Side-chain replacements in a minibinder against a DUF1830 protein

The target is a DUF1830 domain-containing protein from Cyanobacteriota.

Target sequence: MDLELSYKRYQLDIPRGIWQEFFAQLTDEHRGRLITVKQLDQELGDFNVLCQKPLFSITYDQPDHSNDLMVTVNRFLGTREAVYAHRIVSPQAVSIVTDEDGAIQSCTITDEDYAQTVISFQFQRLSPPGGF

Starting binder sequence: QISEIEKLAEIAAELLEKKEAYKFVPFLIKILERIAYKFQNSNDPNDSKYKTVIEALLRIYALIKKNKDLRKFFKKIQ

Co-folded model of the target and the binder:
């Protein structure tokens, strides 16, 4: 089998001490972009929590409060109605995957029960001219 | 907190030196700027955290200034 491995992906672990700032910046750069949220559970299997919904915010509440992560989306593209939220309780690890240009493709949050929530960001079908 | 700031600076420096994943460096800069504003506004008596973030940002900008391709890339983003 002739597999073309012509591009690299990078996985980076995000230190807990900066999660609040990290998710604030991630939100600012991707607000309105379509996301899919998938839950990976060893016992229950994989399933979509949210499919192609416009990102409103991702926020982390510090450990001395609720110690949770809240993913909030608008119901429909182009509407400001109804904000839906998905809560991740007691996140233990956050990692991202970038493409070879460094654009964030996905963010994985692992909770204390080792369940994983994967937030995938929809990328453009046609890339802008290169250089990023 | 200080070790995490230094880790971010090391990641950014490595990406810049290897000229890989350039788009992620502006994201790291924005995170460091958020952290700097947080410490500046807190006005805490220990300013070592603020100094650490500023030194990290200055290191990243110095690396960008040394390379014409990096200067062009970062100018285009602005």
């Amino acid at each position: 089998m002739d597999l073309e491995l012509s591009y690299k992906r990078y996985q980076l672990d995000i230190p807990r001490g900066i999660w609040q700032e990290f998710f604030a910046q991630l939100t600012d750069e991707h607000r309105g972009r379509l996301i899919t949220v998938k839950q990976l559970d060893q016992e229950l299997g994989d399933f979509n929590v949210l499919c192609q919904k416009p990102l409103f915010s991702i926020t982390y509440d510090q450990p001395d409060h609720s110690n949770d992560l809240m993913v909030t989306v608008n119901r429909f593209l182009g509407t400001r109605e109804a904000v839906y939220a998905h809560r991740i309780v007691s996140p233990q690890a956050v990692s991202i995957v970038t493409d070879e240009d460094g654009a964030i493709q996905s963010c994985t949050i692992t909770d204390e029960d080792y369940a994983q929530t994967v937030i995938s960001f929809q990328f453009q079908r046609l890339s802008p001219p290169g250089g990023f | 907190q200080i070790s995490e700031i230094e880790k971010l600076a090391e990641i950014a420096a490595e990406l810049l030196e290897k000229k890989e994943a350039y788009k992620f460096v502006p994201f790291l800069i924005k995170i460091l700027e958020r952290i700097a504003y947080k410490f500046q506004n807190s006005n805490d008596p220990n300013d070592s955290k603020y100094k650490t973030v500023i030194e990290a940002l200055l290191r990243i900008y110095a690396l960008i200034k040394k390379n014409k391709d990096l200067r062009k890339f970062f100018k285009k983003i602005q």

All structures and binding effects described here are computed, and only experiments could confirm them.

Mutant 1. The starting binder is the first incumbent, and its Lys38, in helix 2, forms a salt bridge with target Glu21. The replacement Lys38Arg leaves predicted affinity about the same and is not kept. Arginine makes the same bridge, which suggests that either positive side chain serves here. Elsewhere, binder Glu20 gains a salt bridge to target Lys8, without evident benefit.

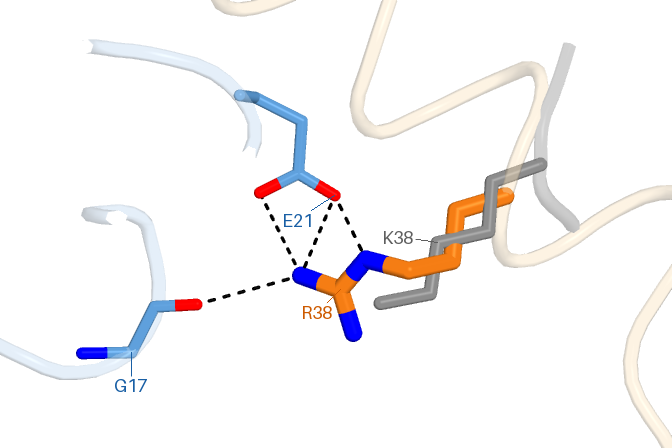
Lys38Arg beside target Gly17 and Glu21, with the old side chain in gray, the new one in orange and target residues in blue. The close-ups each come from a single predicted structure, whose polar contacts are dashed; the text goes by what most predictions agree on, which may be fewer bonds.

Mutant 2. Ala21Leu enlarges a loop residue that touches target Tyr10 and shares a backbone hydrogen bond with target Glu100. The replacement is predicted to strengthen binding, and this mutant becomes the incumbent. Leucine lies against target Tyr10, Glu100, Asp101 and Gly102. The hydrogen bond disappears, as does a contact between binder Phe24 and target Thr98, but the extra surface covered by leucine probably outweighs these losses.

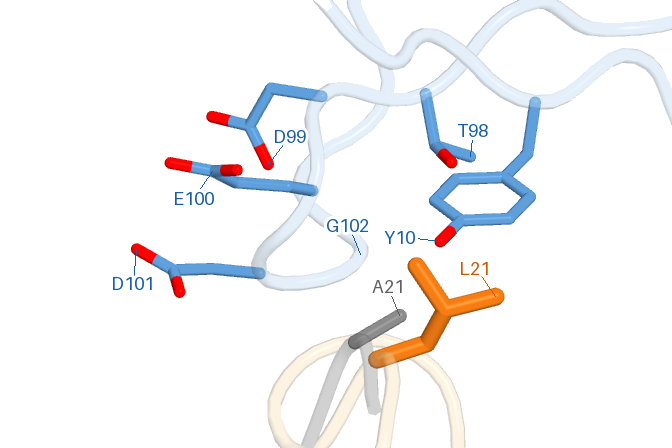
Ala21Leu with target Tyr10 and the stretch from Thr98 to Gly102.

Mutant 3. Glu4Asn and Leu8Lys are made together in helix 1. Binder Glu4 touches target Pro15 and hydrogen-bonds to the backbone of target Gly17, while binder Leu8 rests against target Ile18. Predicted affinity decreases sharply, and the binder can no longer be placed reliably. Putting a charge against nonpolar isoleucine is a plausible cause, although the two effects cannot be separated.

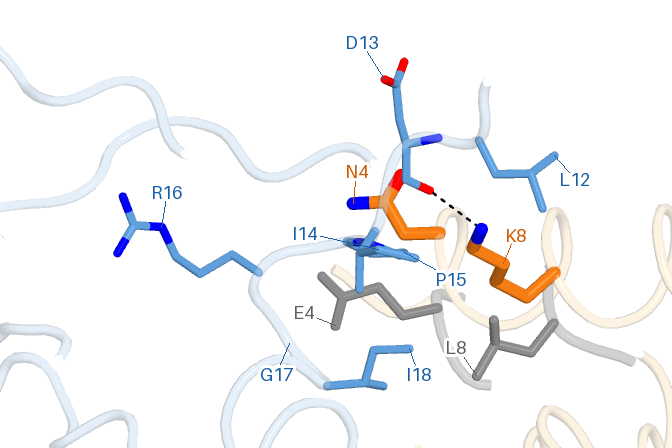
Glu4Asn and Leu8Lys with target residues Leu12 through Ile18.

Mutant 4. Phe24Leu is paired with Arg34Gln in helix 2. The phenylalanine sits among target Leu12, Ile96, Gly102 and Ile104. The arginine lies along target Glu21, Ala24 and Gln25, hydrogen-bonds to that glutamine and forms a salt bridge with target Asp28. The predicted effect is strongly negative, and no dependable model of the complex emerges. Glutamine lacks the charge for a salt bridge and leucine fills less space than phenylalanine, so either could contribute.

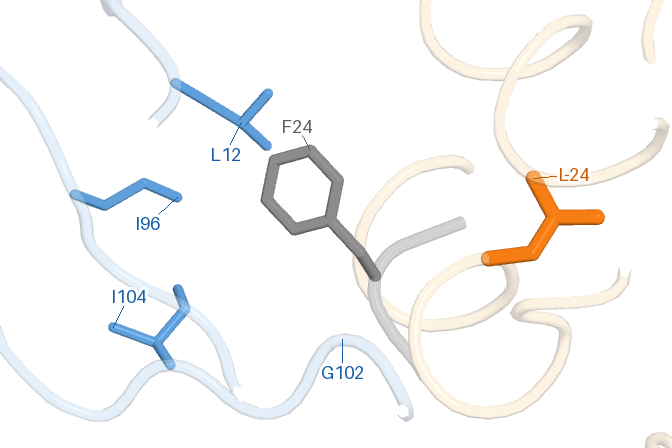
Phe24Leu, superimposed on the incumbent's pose, with target Leu12, Ile96, Gly102 and Ile104.

Mutant 5. Ile31Ala shortens a helix 2 side chain that contacts target Phe22 and Gln25. This is predicted to weaken binding greatly, leaving the binder's position uncertain. A methyl group probably offers too little nonpolar bulk to cover the target's phenylalanine.

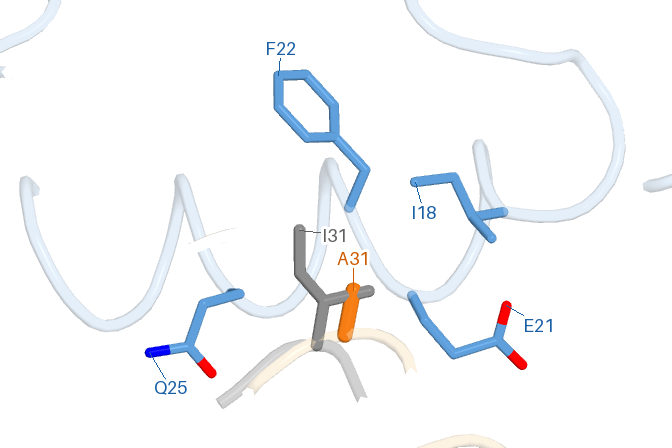
Ile31Ala with target Ile18, Glu21, Phe22 and Gln25.

Mutant 6. Lys30Arg exchanges one positive residue for another where helix 2 leans on target Gln25. Predicted affinity decreases. The modelled complex is too uncertain to show why, but preserving the charge is evidently not enough.

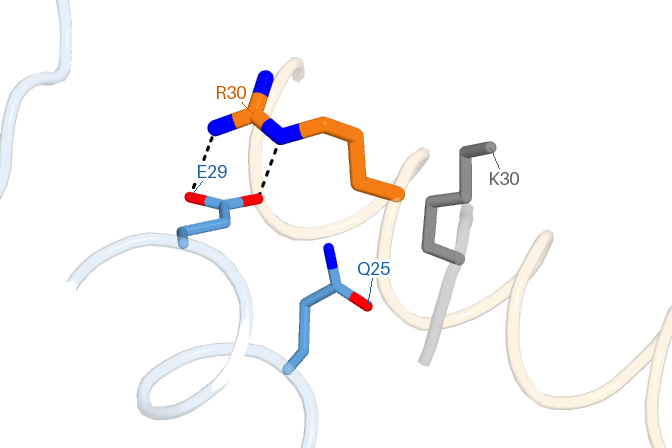
Lys30Arg with target Gln25 and Glu29.

Mutant 7. Lys23Gln alters a residue near the start of helix 2 that touches target Asp101, Gly102 and Ala103 and makes a backbone hydrogen bond with the aspartate. The predicted effect is negative, with no well-defined binding arrangement. Glutamine could make the same backbone bond, so the cost may lie in losing a positive charge beside an acidic target loop.

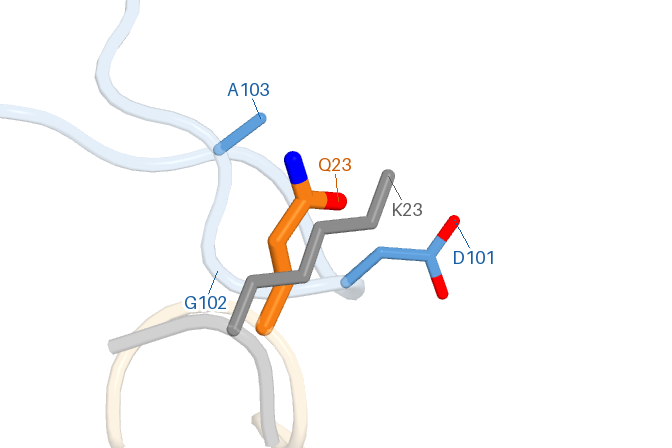
Lys23Gln with target Asp101, Gly102 and Ala103.

Mutant 8. Phe27Leu removes an aromatic ring from helix 2, where it reaches target Phe22, Gln25, Leu26, Glu29 and Ile104. A large decrease in predicted affinity follows, and the new contacts cannot be assigned with confidence. Leucine is also hydrophobic, but it probably cannot reproduce the fit of a flat ring between the target's helix and its Ile104.

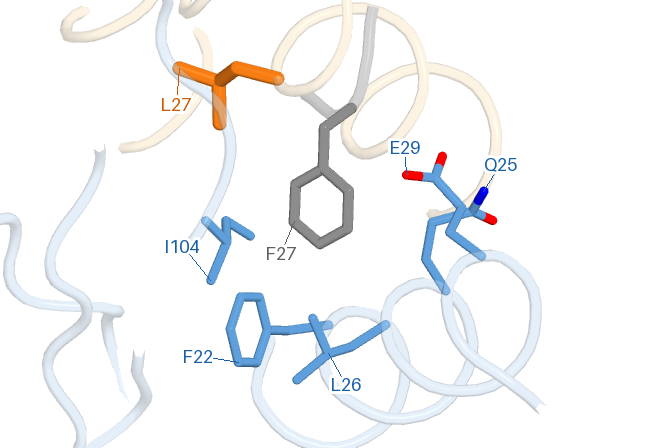
Phe27Leu, overlaid on the incumbent's pose, with target Phe22, Gln25, Leu26, Glu29 and Ile104.

Mutant 9. Lys7Glu and Ile31Lys change both helices. Binder Lys7 has no persistent partner on the target, whereas binder Ile31 meets target Phe22 and Gln25. The pair is predicted to weaken binding. The binder adopts a different pose, in which its Glu7 also lacks a steady contact and its Lys31 only grazes target Gly17. The cost of burying a charge at position 31 could explain the shift, though the charge reversal at position 7 may contribute.

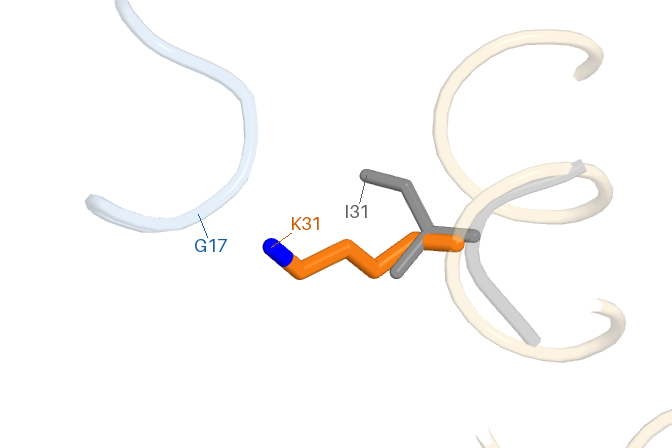
Ile31Lys with target Gly17, the incumbent being superimposed on the mutant's pose.

Mutant 10. Phe24Tyr and Lys30Tyr introduce two tyrosines into helix 2. The phenylalanine contacts target Leu12, Ile96, Gly102 and Ile104, and the lysine touches target Gln25. Together the replacements are predicted to weaken binding severely, and the binder finds no convincing placement. A hydroxyl may be hard to accommodate in the nonpolar surroundings of position 24, or a neutral ring may substitute poorly for lysine.

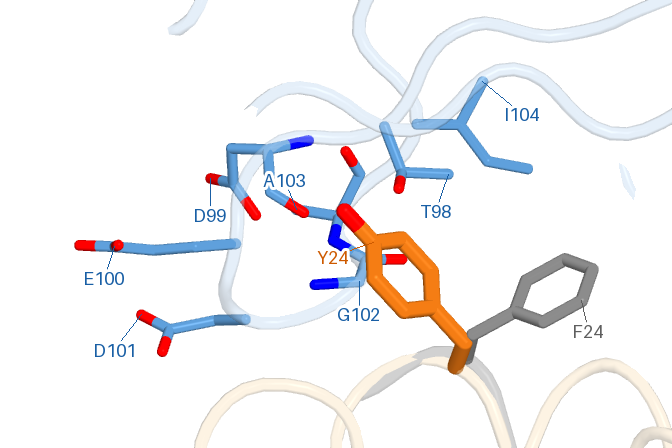
Phe24Tyr, laid over the incumbent's pose, with target residues Thr98 through Ile104.

Mutant 11. Phe27Trp enlarges the ring that lies among target Phe22, Gln25, Leu26, Glu29 and Ile104. Predicted affinity falls steeply, and the geometry of the complex becomes doubtful. Since smaller leucine and larger tryptophan both fare badly, this site appears to select for the size and shape of phenylalanine.

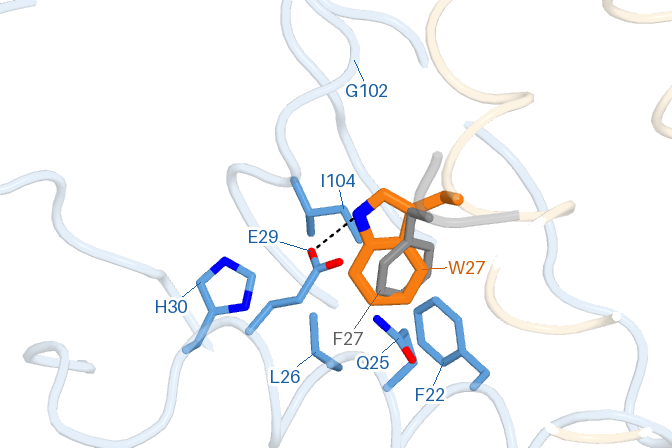
Phe27Trp with target residues including Phe22, Leu26, Glu29, His30 and Ile104.

Mutant 12. Tyr22Met changes the first residue of helix 2, whose contact with the target is a backbone hydrogen bond to Asp101. Predicted affinity increases greatly, and the mutant becomes the incumbent, carrying both Leu21 and Met22. Methionine retains the bond, and a new backbone hydrogen bond joins binder Phe24 to target Gly102. The methionine side chain makes no contact that explains the gain. It may act indirectly, letting the start of the helix settle against the target loop.

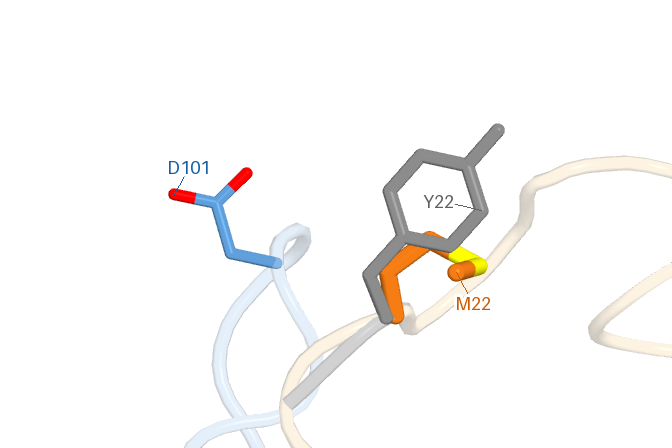
Tyr22Met with target Asp101.

Mutant 13. Ile31Val trims one carbon from the side chain facing target Phe22 and Gln25. The predicted effect is roughly neutral, so the incumbent keeps isoleucine. Valine holds the same partners and also touches target Glu21, while binder Leu21 loses contact with target Glu100. Unlike alanine, valine seems to preserve enough branched, nonpolar bulk for this site.

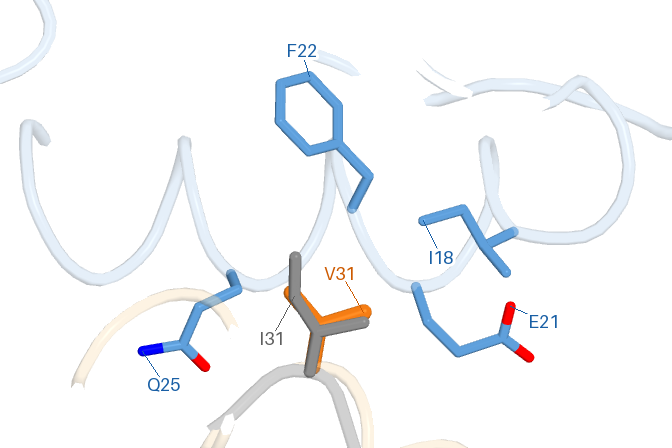
Ile31Val with target Ile18, Glu21, Phe22 and Gln25.

Mutant 14. Ile31Asn puts an amide where isoleucine meets target Phe22 and Gln25. The replacement is predicted to weaken binding markedly, and it yields no trustworthy pose. Asparagine is close to valine in size, so polarity is the likely problem: a buried amide gives up hydrogen bonds to water and needs others in return.

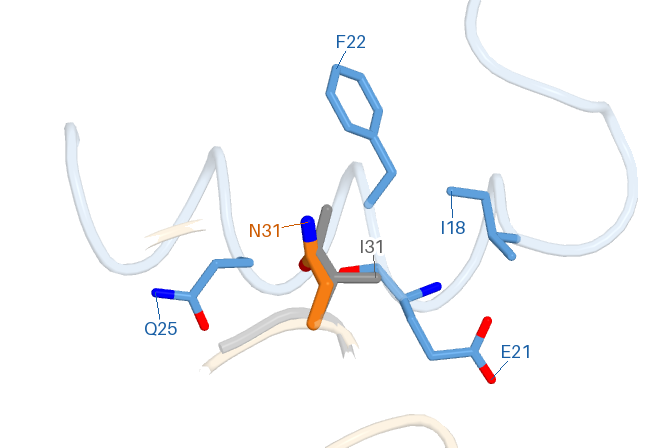
Ile31Asn, superimposed on the incumbent's pose, with target Ile18, Glu21, Phe22 and Gln25.

Mutant 15. Ile31His presents an imidazole ring to the same target residues, Phe22 and Gln25. The predicted effect is large and negative, with the binding mode unresolved. Histidine can stack with aromatic rings, but its flat, polar side chain is probably a poor match for a space that suits branched hydrocarbons.

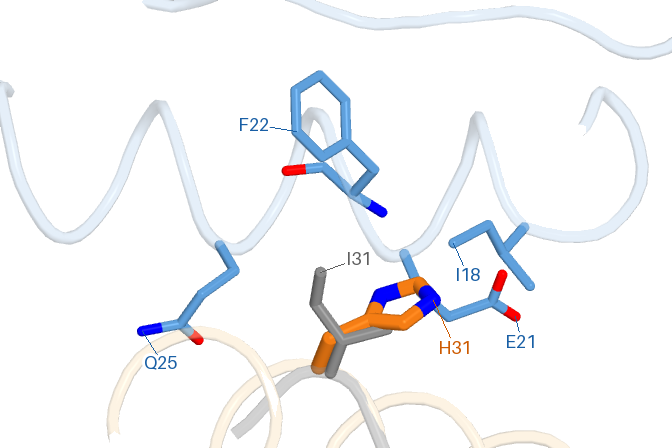
Ile31His, overlaid on the incumbent's pose, with target Ile18, Glu21, Phe22 and Gln25.

Mutant 16. Leu8Gln and Phe24Asn exchange two hydrophobic side chains for amides. The leucine touches target Ile18, while the phenylalanine contacts target Leu12, Ile96, Gly102 and Ile104 and bonds through its backbone to the glycine. Predicted affinity decreases substantially, and the binder has no clear orientation on the target. Both replacements plausibly strip cover from nonpolar target surface, but their shares of the loss are unknown.

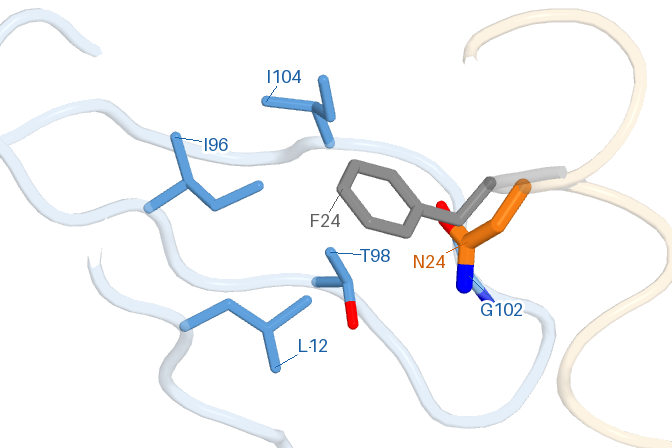
Phe24Asn, laid over the incumbent's pose, with target Leu12, Ile96, Thr98, Gly102 and Ile104.

Mutant 17. Ile31Glu places a negative charge at the contact with target Phe22 and Gln25. Binding is predicted to weaken greatly. The binder moves to another pose, with its Glu31 against target Gly17. Burying a carboxylate is costly, and nearby target Glu21 may repel it. The lysine-bearing mutant 9 also shifts, which suggests that neither charge suits this site.

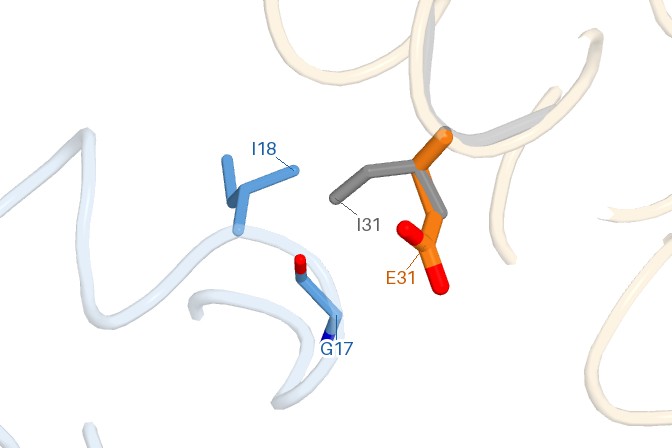
Ile31Glu with target Gly17 and Ile18, the incumbent being superimposed on the mutant's pose.

Mutant 18. Glu4Asp is combined with Phe24Leu. The glutamate touches target Pro15 and hydrogen-bonds to the backbone of target Gly17. The phenylalanine lies among target Leu12, Ile96, Gly102 and Ile104, with a backbone bond to the glycine. The predicted effect is positive, and both replacements pass into the incumbent. Binder Asp4 keeps the earlier interactions and now also nestles against target Gly17. Binder Leu24 gives up target Leu12 and Ile96, gains Thr98 and keeps the rest. Farther along, binder Lys30 forms a salt bridge with target Glu29, and binder Ile31 reaches target Glu21. The shorter side chains may let the binder sit closer, though neither can be credited alone. Leucine's acceptability here points to Arg34Gln as the likely liability in mutant 4, although the two mutants also differ at positions 4 and 22.

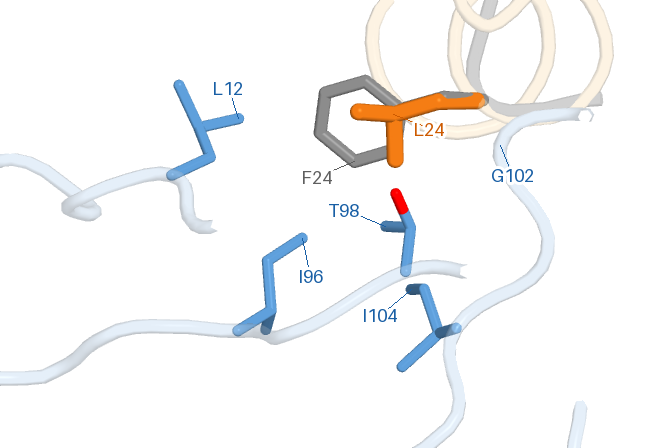
Phe24Leu with target Leu12, Ile96, Thr98, Gly102 and Ile104.

Mutant 19. Leu8Phe enlarges the helix 1 residue resting on target Ile18. Predicted affinity is essentially unchanged, and leucine stays. Phenylalanine meets the same isoleucine without finding another partner, so its extra bulk appears to be tolerated but unused.

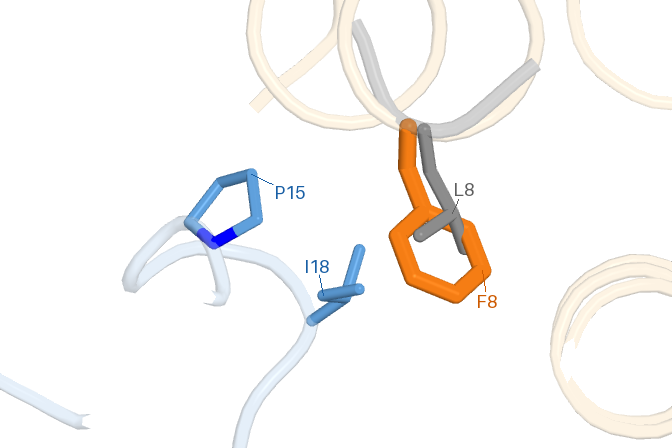
Leu8Phe with target Pro15 and Ile18.

The best design overall is mutant 18, which carries Glu4Asp, Ala21Leu, Tyr22Met and Phe24Leu. It is predicted to bind far more strongly than the starting binder, and its interface is modelled with confidence.

Final binder sequence: QISDIEKLAEIAAELLEKKELMKLVPFLIKILERIAYKFQNSNDPNDSKYKTVIEALLRIYALIKKNKDLRKFFKKIQ

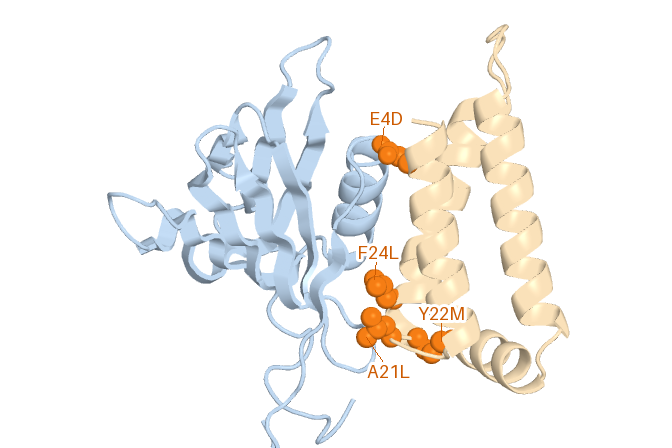
The final complex, with the target in pale blue, the binder in pale orange and the side chains that differ from the start as orange spheres.

Against this target, the predictions favor a hydrophobic stripe along binder helix 2, at positions 24, 27 and 31. Position 27 prefers phenylalanine to leucine or tryptophan for its fit against target Phe22, Leu26 and Ile104. Position 31 calls for isoleucine or valine over target Phe22. Position 24 accepts phenylalanine or, in the final setting, leucine beside target Ile104. On helix 1, leucine or phenylalanine at position 8 covers target Ile18, and an acidic residue at position 4 bonds to the backbone of target Gly17.

Around this core, the predictions favor binder Leu21 against target Tyr10, and binder Met22 and Lys23 where the start of helix 2 makes backbone hydrogen bonds to target Asp101 and Gly102. Binder Lys30, Arg34 and Lys38 pair with target Glu29, Asp28 and Glu21, respectively, and arginine serves about equally well at position 38. The predictions argue against alanine or a polar or charged residue at binder position 31, glutamine at 23 and arginine at 30. Polar replacements at 8 and 24 and loss of the charge at 34 also look unfavorable, although that evidence comes only from double mutants.